The target is a DUF2284 domain-containing protein.

Target sequence: MEKILPVKGELSIDMRARQWCELPYPNHPKGCPNYNKRKTCPPIVSTVKERFDLQKPLWVGVVDFDLAAHMERMREKHPDWSARQLACVLYWQAGVNRRLKDLTLSFHKKNKGTIYTLCPEAMGVHVLKTMRRLGFNIRRNPTQIVYKVSLIGYPK

Starting binder sequence: GDPPIPDPEEFEEMLSNIEEMSAEEVELLLKNIRNYAKRNGISEKALERLRRLVIRYFKMLEEIADEEELKREGRKAARILKRAFRRMANQ

Structure prediction before any mutation:
């Protein structure tokens, strides 16, 4: 699935989500390793309220990834790997992030004057709560389907 | 358990996405390349040559703010790095 969806109602905001700018790695159990090191990570990156006009249209870009199916394919190649090794983000996350970026940029190019973020969590968006309001069953530590989410809107 | 060691096709797929990798993902990739080289008897010189290229292109890509430029430069880097990986792997 690769979809652009309008945000109906209010965007869920929780500044604690900025601490959840983490990429799950087998060797990184906590925190965003890029914290205070990149322009797109906290505390350097702006908050969503500072950058986006929340009174104008907002959209989310959504891509999914069948992690369970990926792990089964990896088990066929690596029958002796643990579940953690089979789920290792190095094998799939960059590709899924590319799918999200391509979807988001395509919409942005067609909708002049918009801005976007590929990491709304880093800007204080409570992605889980926002996506649950849109009807998605999203978990922080998924075991079957992974969703990646972008935000698109207009500058403040 | 032991760190996973990708097969060559898995390495090339990872390199195809270099512009989407975090610093931590690149560190893990380099660790896996080293383990691959050790298992296959590849010289330290050949390994270091590839390692330097990965780091160089990753650092260059980190400095690109424009997403369209990053995508273009990422594709160029991926082609170069995959070729360099194949050269190392065929030692």
């Amino acid at each position: 699935m690769e979809k652009i969806l309008p945000v109906k109602g209010e965007l869920s905001i929780d500044m604690r989500a900025r601490q959840w700018c983490e990429l799950p790695y087998p060797n990184h159990p906590k925190g965003c390793p890029n914290y205070n090191k990149r322009k797109t990570c906290p505390p350097i990156v702006s908050t969503v309220k500072e950058r986006f006009d929340l009174q104008k249209p907002l959209w989310v870009g959504v891509v999914d990834f069948d992690l369970a199916a990926h792990m089964e394919r990896m088990r066929e190649k690596h029958p002796d790997w643990s579940a953690r090794q089979l789920a290792c983000v190095l094998y799939w996350q960059a590709g899924v992030n590319r799918r999200l970026k391509d979807l988001t940029l395509s919409f942005h190019k067609k909708n002049k004057g918009t801005i976007y973020t590929l990491c709304p969590e880093a800007m204080g968006v409570h992605v889980l709560k926002t996506m649950r309001r849109l009807g998605f069953n999203i978990r922080r530590n998924p075991t079957q389907i992974v969703y990646k989410v972008s935000l698109i809107g207009y500058p403040k | 358990g032991d760190p996973p060691i990708p097969d060559p096709e898995e390495f090339e797929e990872m390199l195809s996405n270099i512009e989407e990798m975090s610093a931590e993902e690149v560190e893990l990739l380099l660790k896996n390349i080293r383990n691959y080289a050790k298992r296959n008897g590849i010289s330290e010189k050949a390994l270091e040559r590839l390692r330097r290229l990965v780091i160089r292109y990753f650092k260059m890509l980190e400095e690109i703010a424009d997403e369209e430029e990053l995508k273009r430069e990422g594709r160029k880097a991926a082609r170069i790095l995959k070729r360099a990986f194949r050269r190392m792997a065929n030692q």

Every structure and outcome described here is a computational prediction, not a measurement.

## Positions 24 and 58

What happens when the binder takes E24A and F58Y? The variant ranks about level with the start, which remains the working design. E24, in the binder's second helix, rests against the target's H28 and P33, while alanine only grazes the target. Position 58 skims the target's R38 with either ring. The packing of E24 appears dispensable.

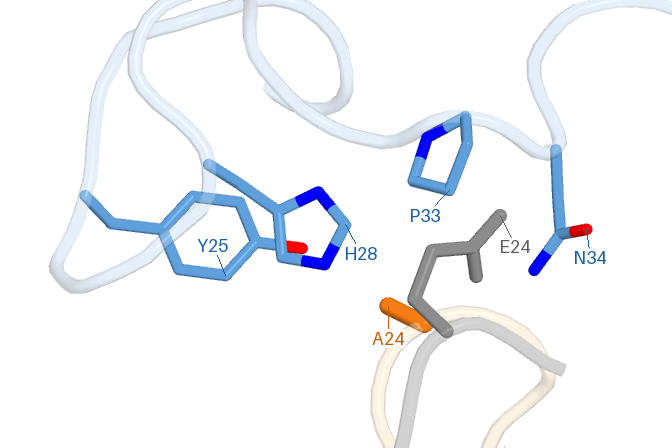
E24A near the target's Y25, H28 and P33, with the old side chain gray, the new one orange and target residues blue. Each close-up shows one of several predicted models, with close polar atoms joined by dashes; the text counts only contacts that most of the models share.

## Positions 17 and 20

How does the binder fare with N17T and E20R? It ranks far lower, with no reliable binding pose. N17, in the first helix, had hydrogen-bonded to the target's R98, and E20, in the following loop, had formed a salt bridge with the target's K101. Threonine may be too short for that bond, and arginine brings positive charge to an already positive patch. Either could be responsible.

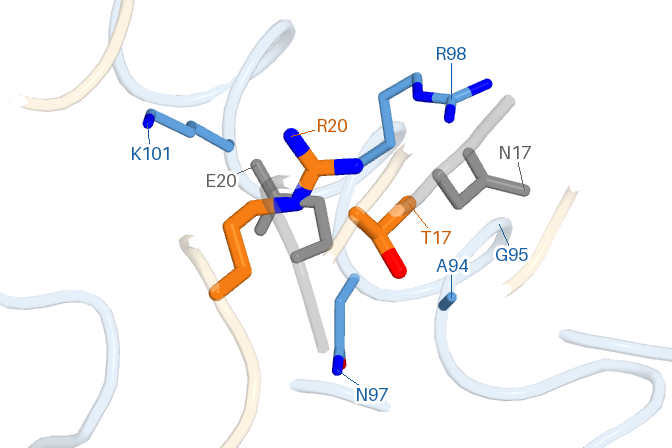
E20R and N17T beside the target's A94, R98 and K101.

## Position 22

What does S22D do on its own? It is computed to be favorable and enters the working design. Like serine, this loop aspartate only brushes the target's N34 and R38, and it now grazes Q93 too. Negative charge may suit the nearby arginine, though no salt bridge forms. Farther away, the binder's P4 gains a backbone hydrogen bond to the target's Y91, and its E10 settles against the target's H78.

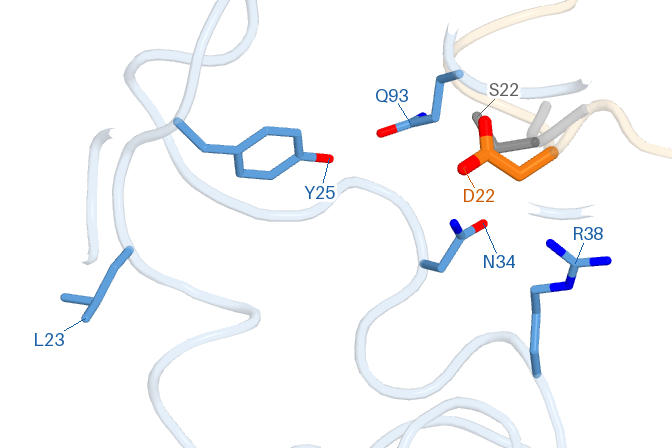
S22D near the target's N34, R38 and Q93.

## Positions 20 and 25

Are E20M and E25L an improvement? Together they come out ahead in the prediction, and both are kept. M20 gives up the salt bridge but lies against the target's A94, N97, R98 and K101, whose longer side chains offer carbon stems to pack on. In the second helix, L25 trades a hydrogen bond to the backbone of the target's A94 for contact with V89, L90 and A94. Nonpolar packing plausibly outweighs the lost polar bonds, which include the one P4 just gained.

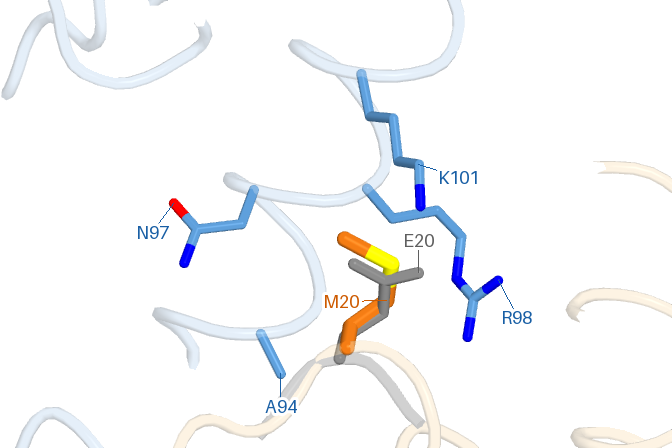
E20M among the target's A94, N97, R98 and K101.

## Positions 23 and 24

Do A23L and E24Q change anything? The pair is predicted to be harmless but no help, and is dropped. Leucine, like alanine, scarcely reaches the target's N34 and R38. Q24 keeps a hydrogen bond to the target's Y25 and adds one to H28, while the binder's P4 loses contact with the target's C88. An extra bond here need not lift the ranking.

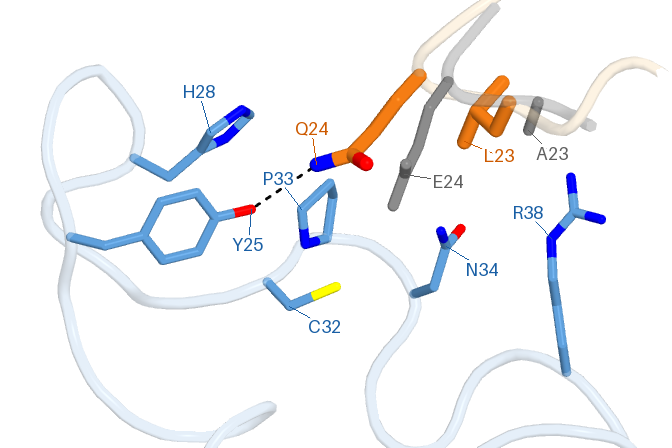
E24Q and A23L near the target's Y25, H28, N34 and R38.

## Positions 5 and 7

What about I5N and D7T, in the binder's opening loop? This variant is expected to be a stronger binder and becomes the working design. Position 5 only skirts the target's W81 before and after, and T7 just reaches the target's H78, where aspartate had no lasting contact. The binder's L25 also slips off the target's A94. These contacts do not explain the gain.

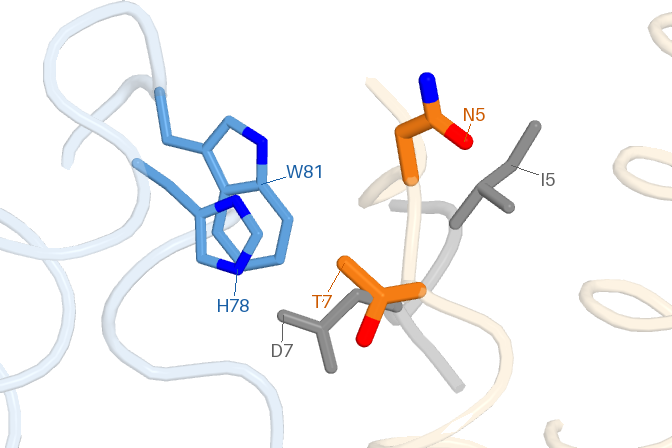
I5N and D7T near the target's H78 and W81.

## Positions 10 and 27

Where do E10D and E27Q leave the design? They rank lower and are set aside. E10, in the first helix, hydrogen-bonds to the target's H78 and Y91. Aspartate, one carbon shorter, holds Y91 but loses H78. Position 27 gives up only a glancing touch, so the shorter reach at 10 is the likelier cause.

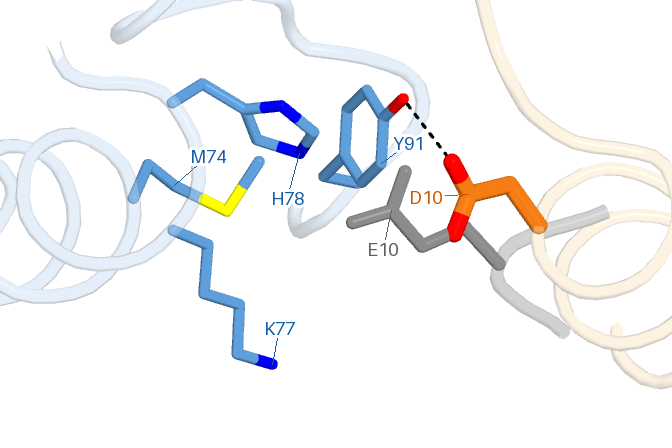
E10D beside the target's H78 and Y91.

## Positions 28 and 29

How do L28Y and L29P play out in the second helix? The prediction puts them far behind, and the binder shifts on the target. Both leucines had leaned on the target's L90. Y28 still does, but P29 does not, and the binder's N32 loses L90 as well. The bond from its E10 to the target's Y91 also breaks. Proline lacks the backbone hydrogen a helix needs and may distort it, though tyrosine's bulk could contribute.

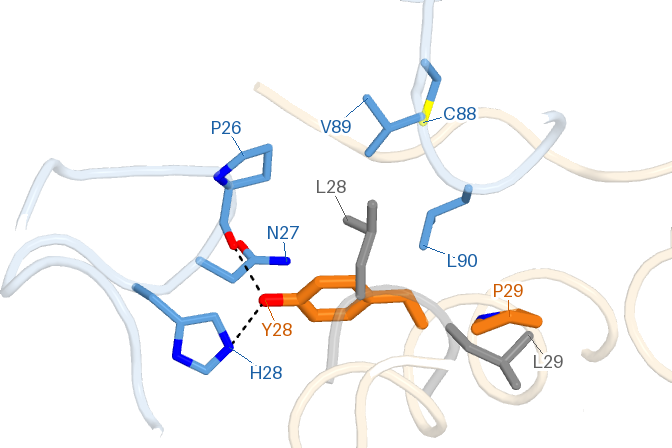
L28Y and L29P near the target's V89 and L90.

## Positions 5 and 10

What follows from N5M with E10N? The variant ranks far lower and finds no dependable pose. N5 had hardly touched the target, whereas E10 had bonded to the target's H78 and Y91. Asparagine is both shorter and uncharged, which may undo that anchor, but a role for methionine cannot be excluded.

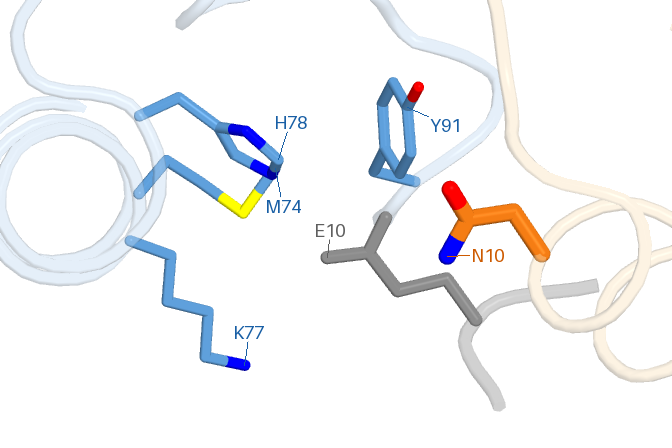
E10N with the target's K77, H78 and Y91.

## Positions 65 and 70

Do A65E and L70F make a difference? They are predicted to be helpful, and both carry forward. Loop position 65 has no lasting target contact either way, and position 70, in the fourth helix, only grazes the target's K101 with either side chain. The binder's M20 gains a backbone hydrogen bond to the target's N97, so the benefit may be indirect.

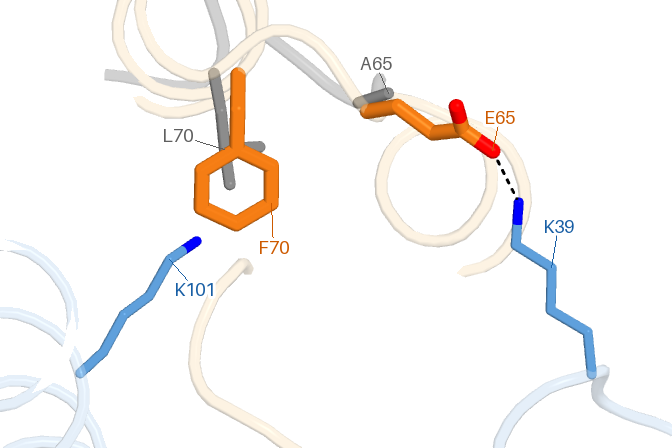
L70F and A65E, shown with the target's K39 and K101.

## Positions 5 and 20

How does N5G combine with M20V? The pair is computed to be strongly unfavorable. Valine still meets the target's A94 and R98 and keeps the backbone bond to N97, but no longer packs against N97 or K101, probably because it is too short. Glycine may also loosen the opening loop. Elsewhere, the binder's P3, E10 and E67 lose bonds to the target's Q85, Y91 and K101, respectively, and new contacts to the target's R38 and K109 do not compensate.

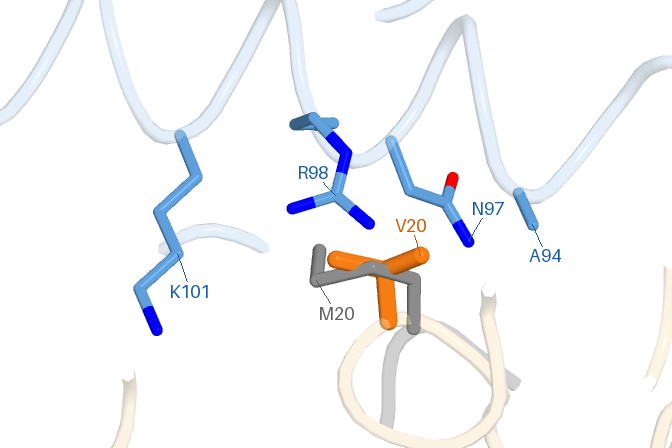
M20V among the target's A94, N97, R98 and K101.

## Positions 10 and 28

What if E10D is paired with L28A? This variant is expected to be a weaker binder. D10 again misses the target's H78. A28 still touches the target's L90, but offers less nonpolar surface, and the binder's L29 loses its hold there. Both changes may contribute.

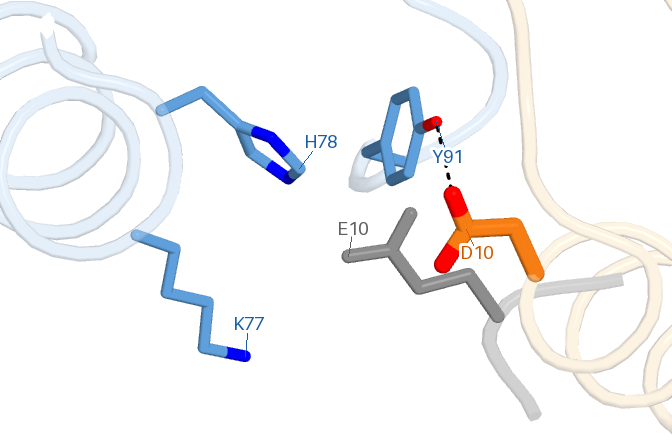
E10D near the target's K77, H78 and Y91.

## Positions 23 and 27

Does the ranking move with A23G and E27Q? It stays about the same, and the working design is unchanged. Position 23 remains at the fringe of the target's R38, and Q27 merely brushes the target's H28. This tolerance suggests that E10D caused the earlier drop when paired with E27Q.

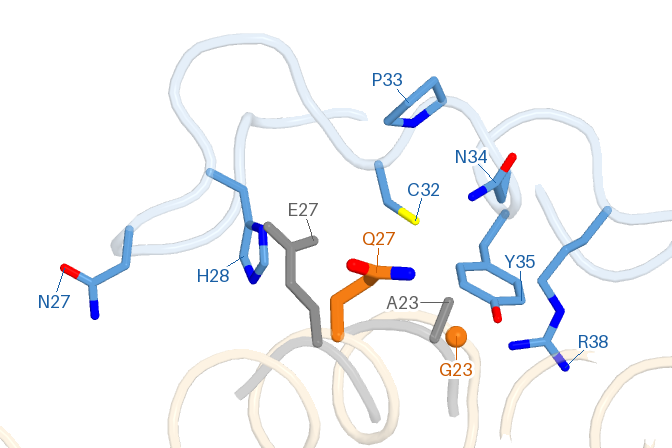
E27Q and A23G near the target's H28 and R38.

## Positions 21 and 29

What comes of M21P and L29P? They rank far lower, with no trustworthy pose. M21, in a loop, had barely met the target's A94, while L29 had pressed against the target's L90. Both variants carrying L29P fall sharply, consistent with a disrupted helix, although proline at 21 could also strain its loop.

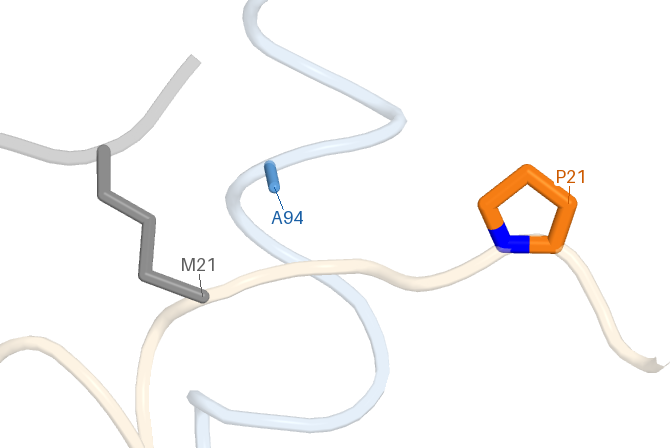
M21P near the target's A94, with the variant laid onto the earlier design's pose.

## Positions 10 and 23

How do E10Q and A23D compare with the working design? They come out behind in the prediction. D23 gains a salt bridge to the target's R38 and a hydrogen bond to N34. Q10, however, keeps only its packing on the target's Y91 and loses both hydrogen bonds, suggesting that glutamate's charged tip matters as well as its length. The binder's P4 also leaves the target's W81, and its K71 comes near the target's like-charged K109.

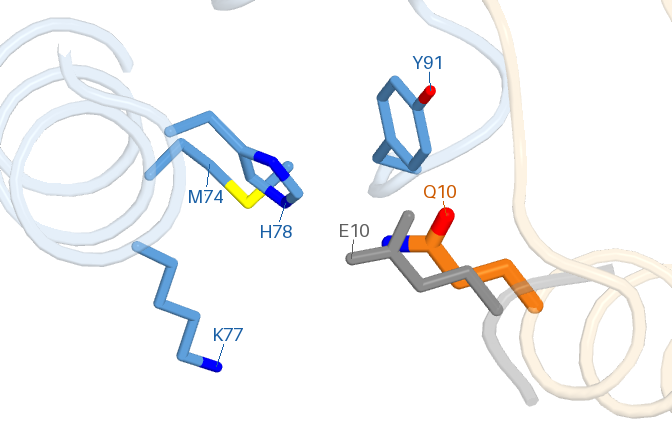
E10Q beside the target's H78 and Y91.

## What the target wants

The best design carries I5N, D7T, E20M, S22D, E25L, A65E and L70F. It ranks far higher than the start and has a confidently predicted interface.

Final binder sequence: GDPPNPTPEEFEEMLSNIEMMDAELVELLLKNIRNYAKRNGISEKALERLRRLVIRYFKMLEEIEDEEEFKREGRKAARILKRAFRRMANQ

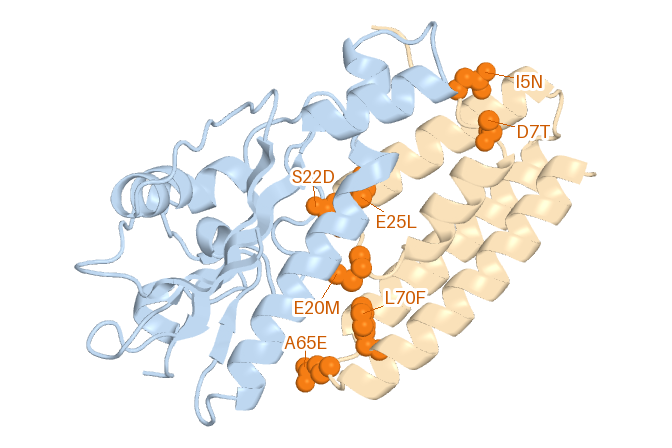
The final complex, with the target pale blue, the binder pale orange and side chains that differ from the start as orange spheres.

The predictions favor nonpolar side chains around the target's L90, supplied by the binder's M14, L25, L28 and L29, and a long, flexible methionine at 20 to span the target's A94 to K101. They favor glutamate at 10, bonding to the target's H78 and Y91, since every variant replacing it ranks lower.

The modelled interface also retains the binder's P3, P4 and P6 against the target's Q85, W81 and Y91, its N17 and E19 bonded to the target's R98, and its E67 paired with the target's K101. Binder positions 23, 24, 27 and 58 look tolerant of the changes tried.

Though the evidence comes from paired substitutions, the predictions argue against proline at 29, arginine or valine at 20, and shortening or neutralizing the glutamate at 10.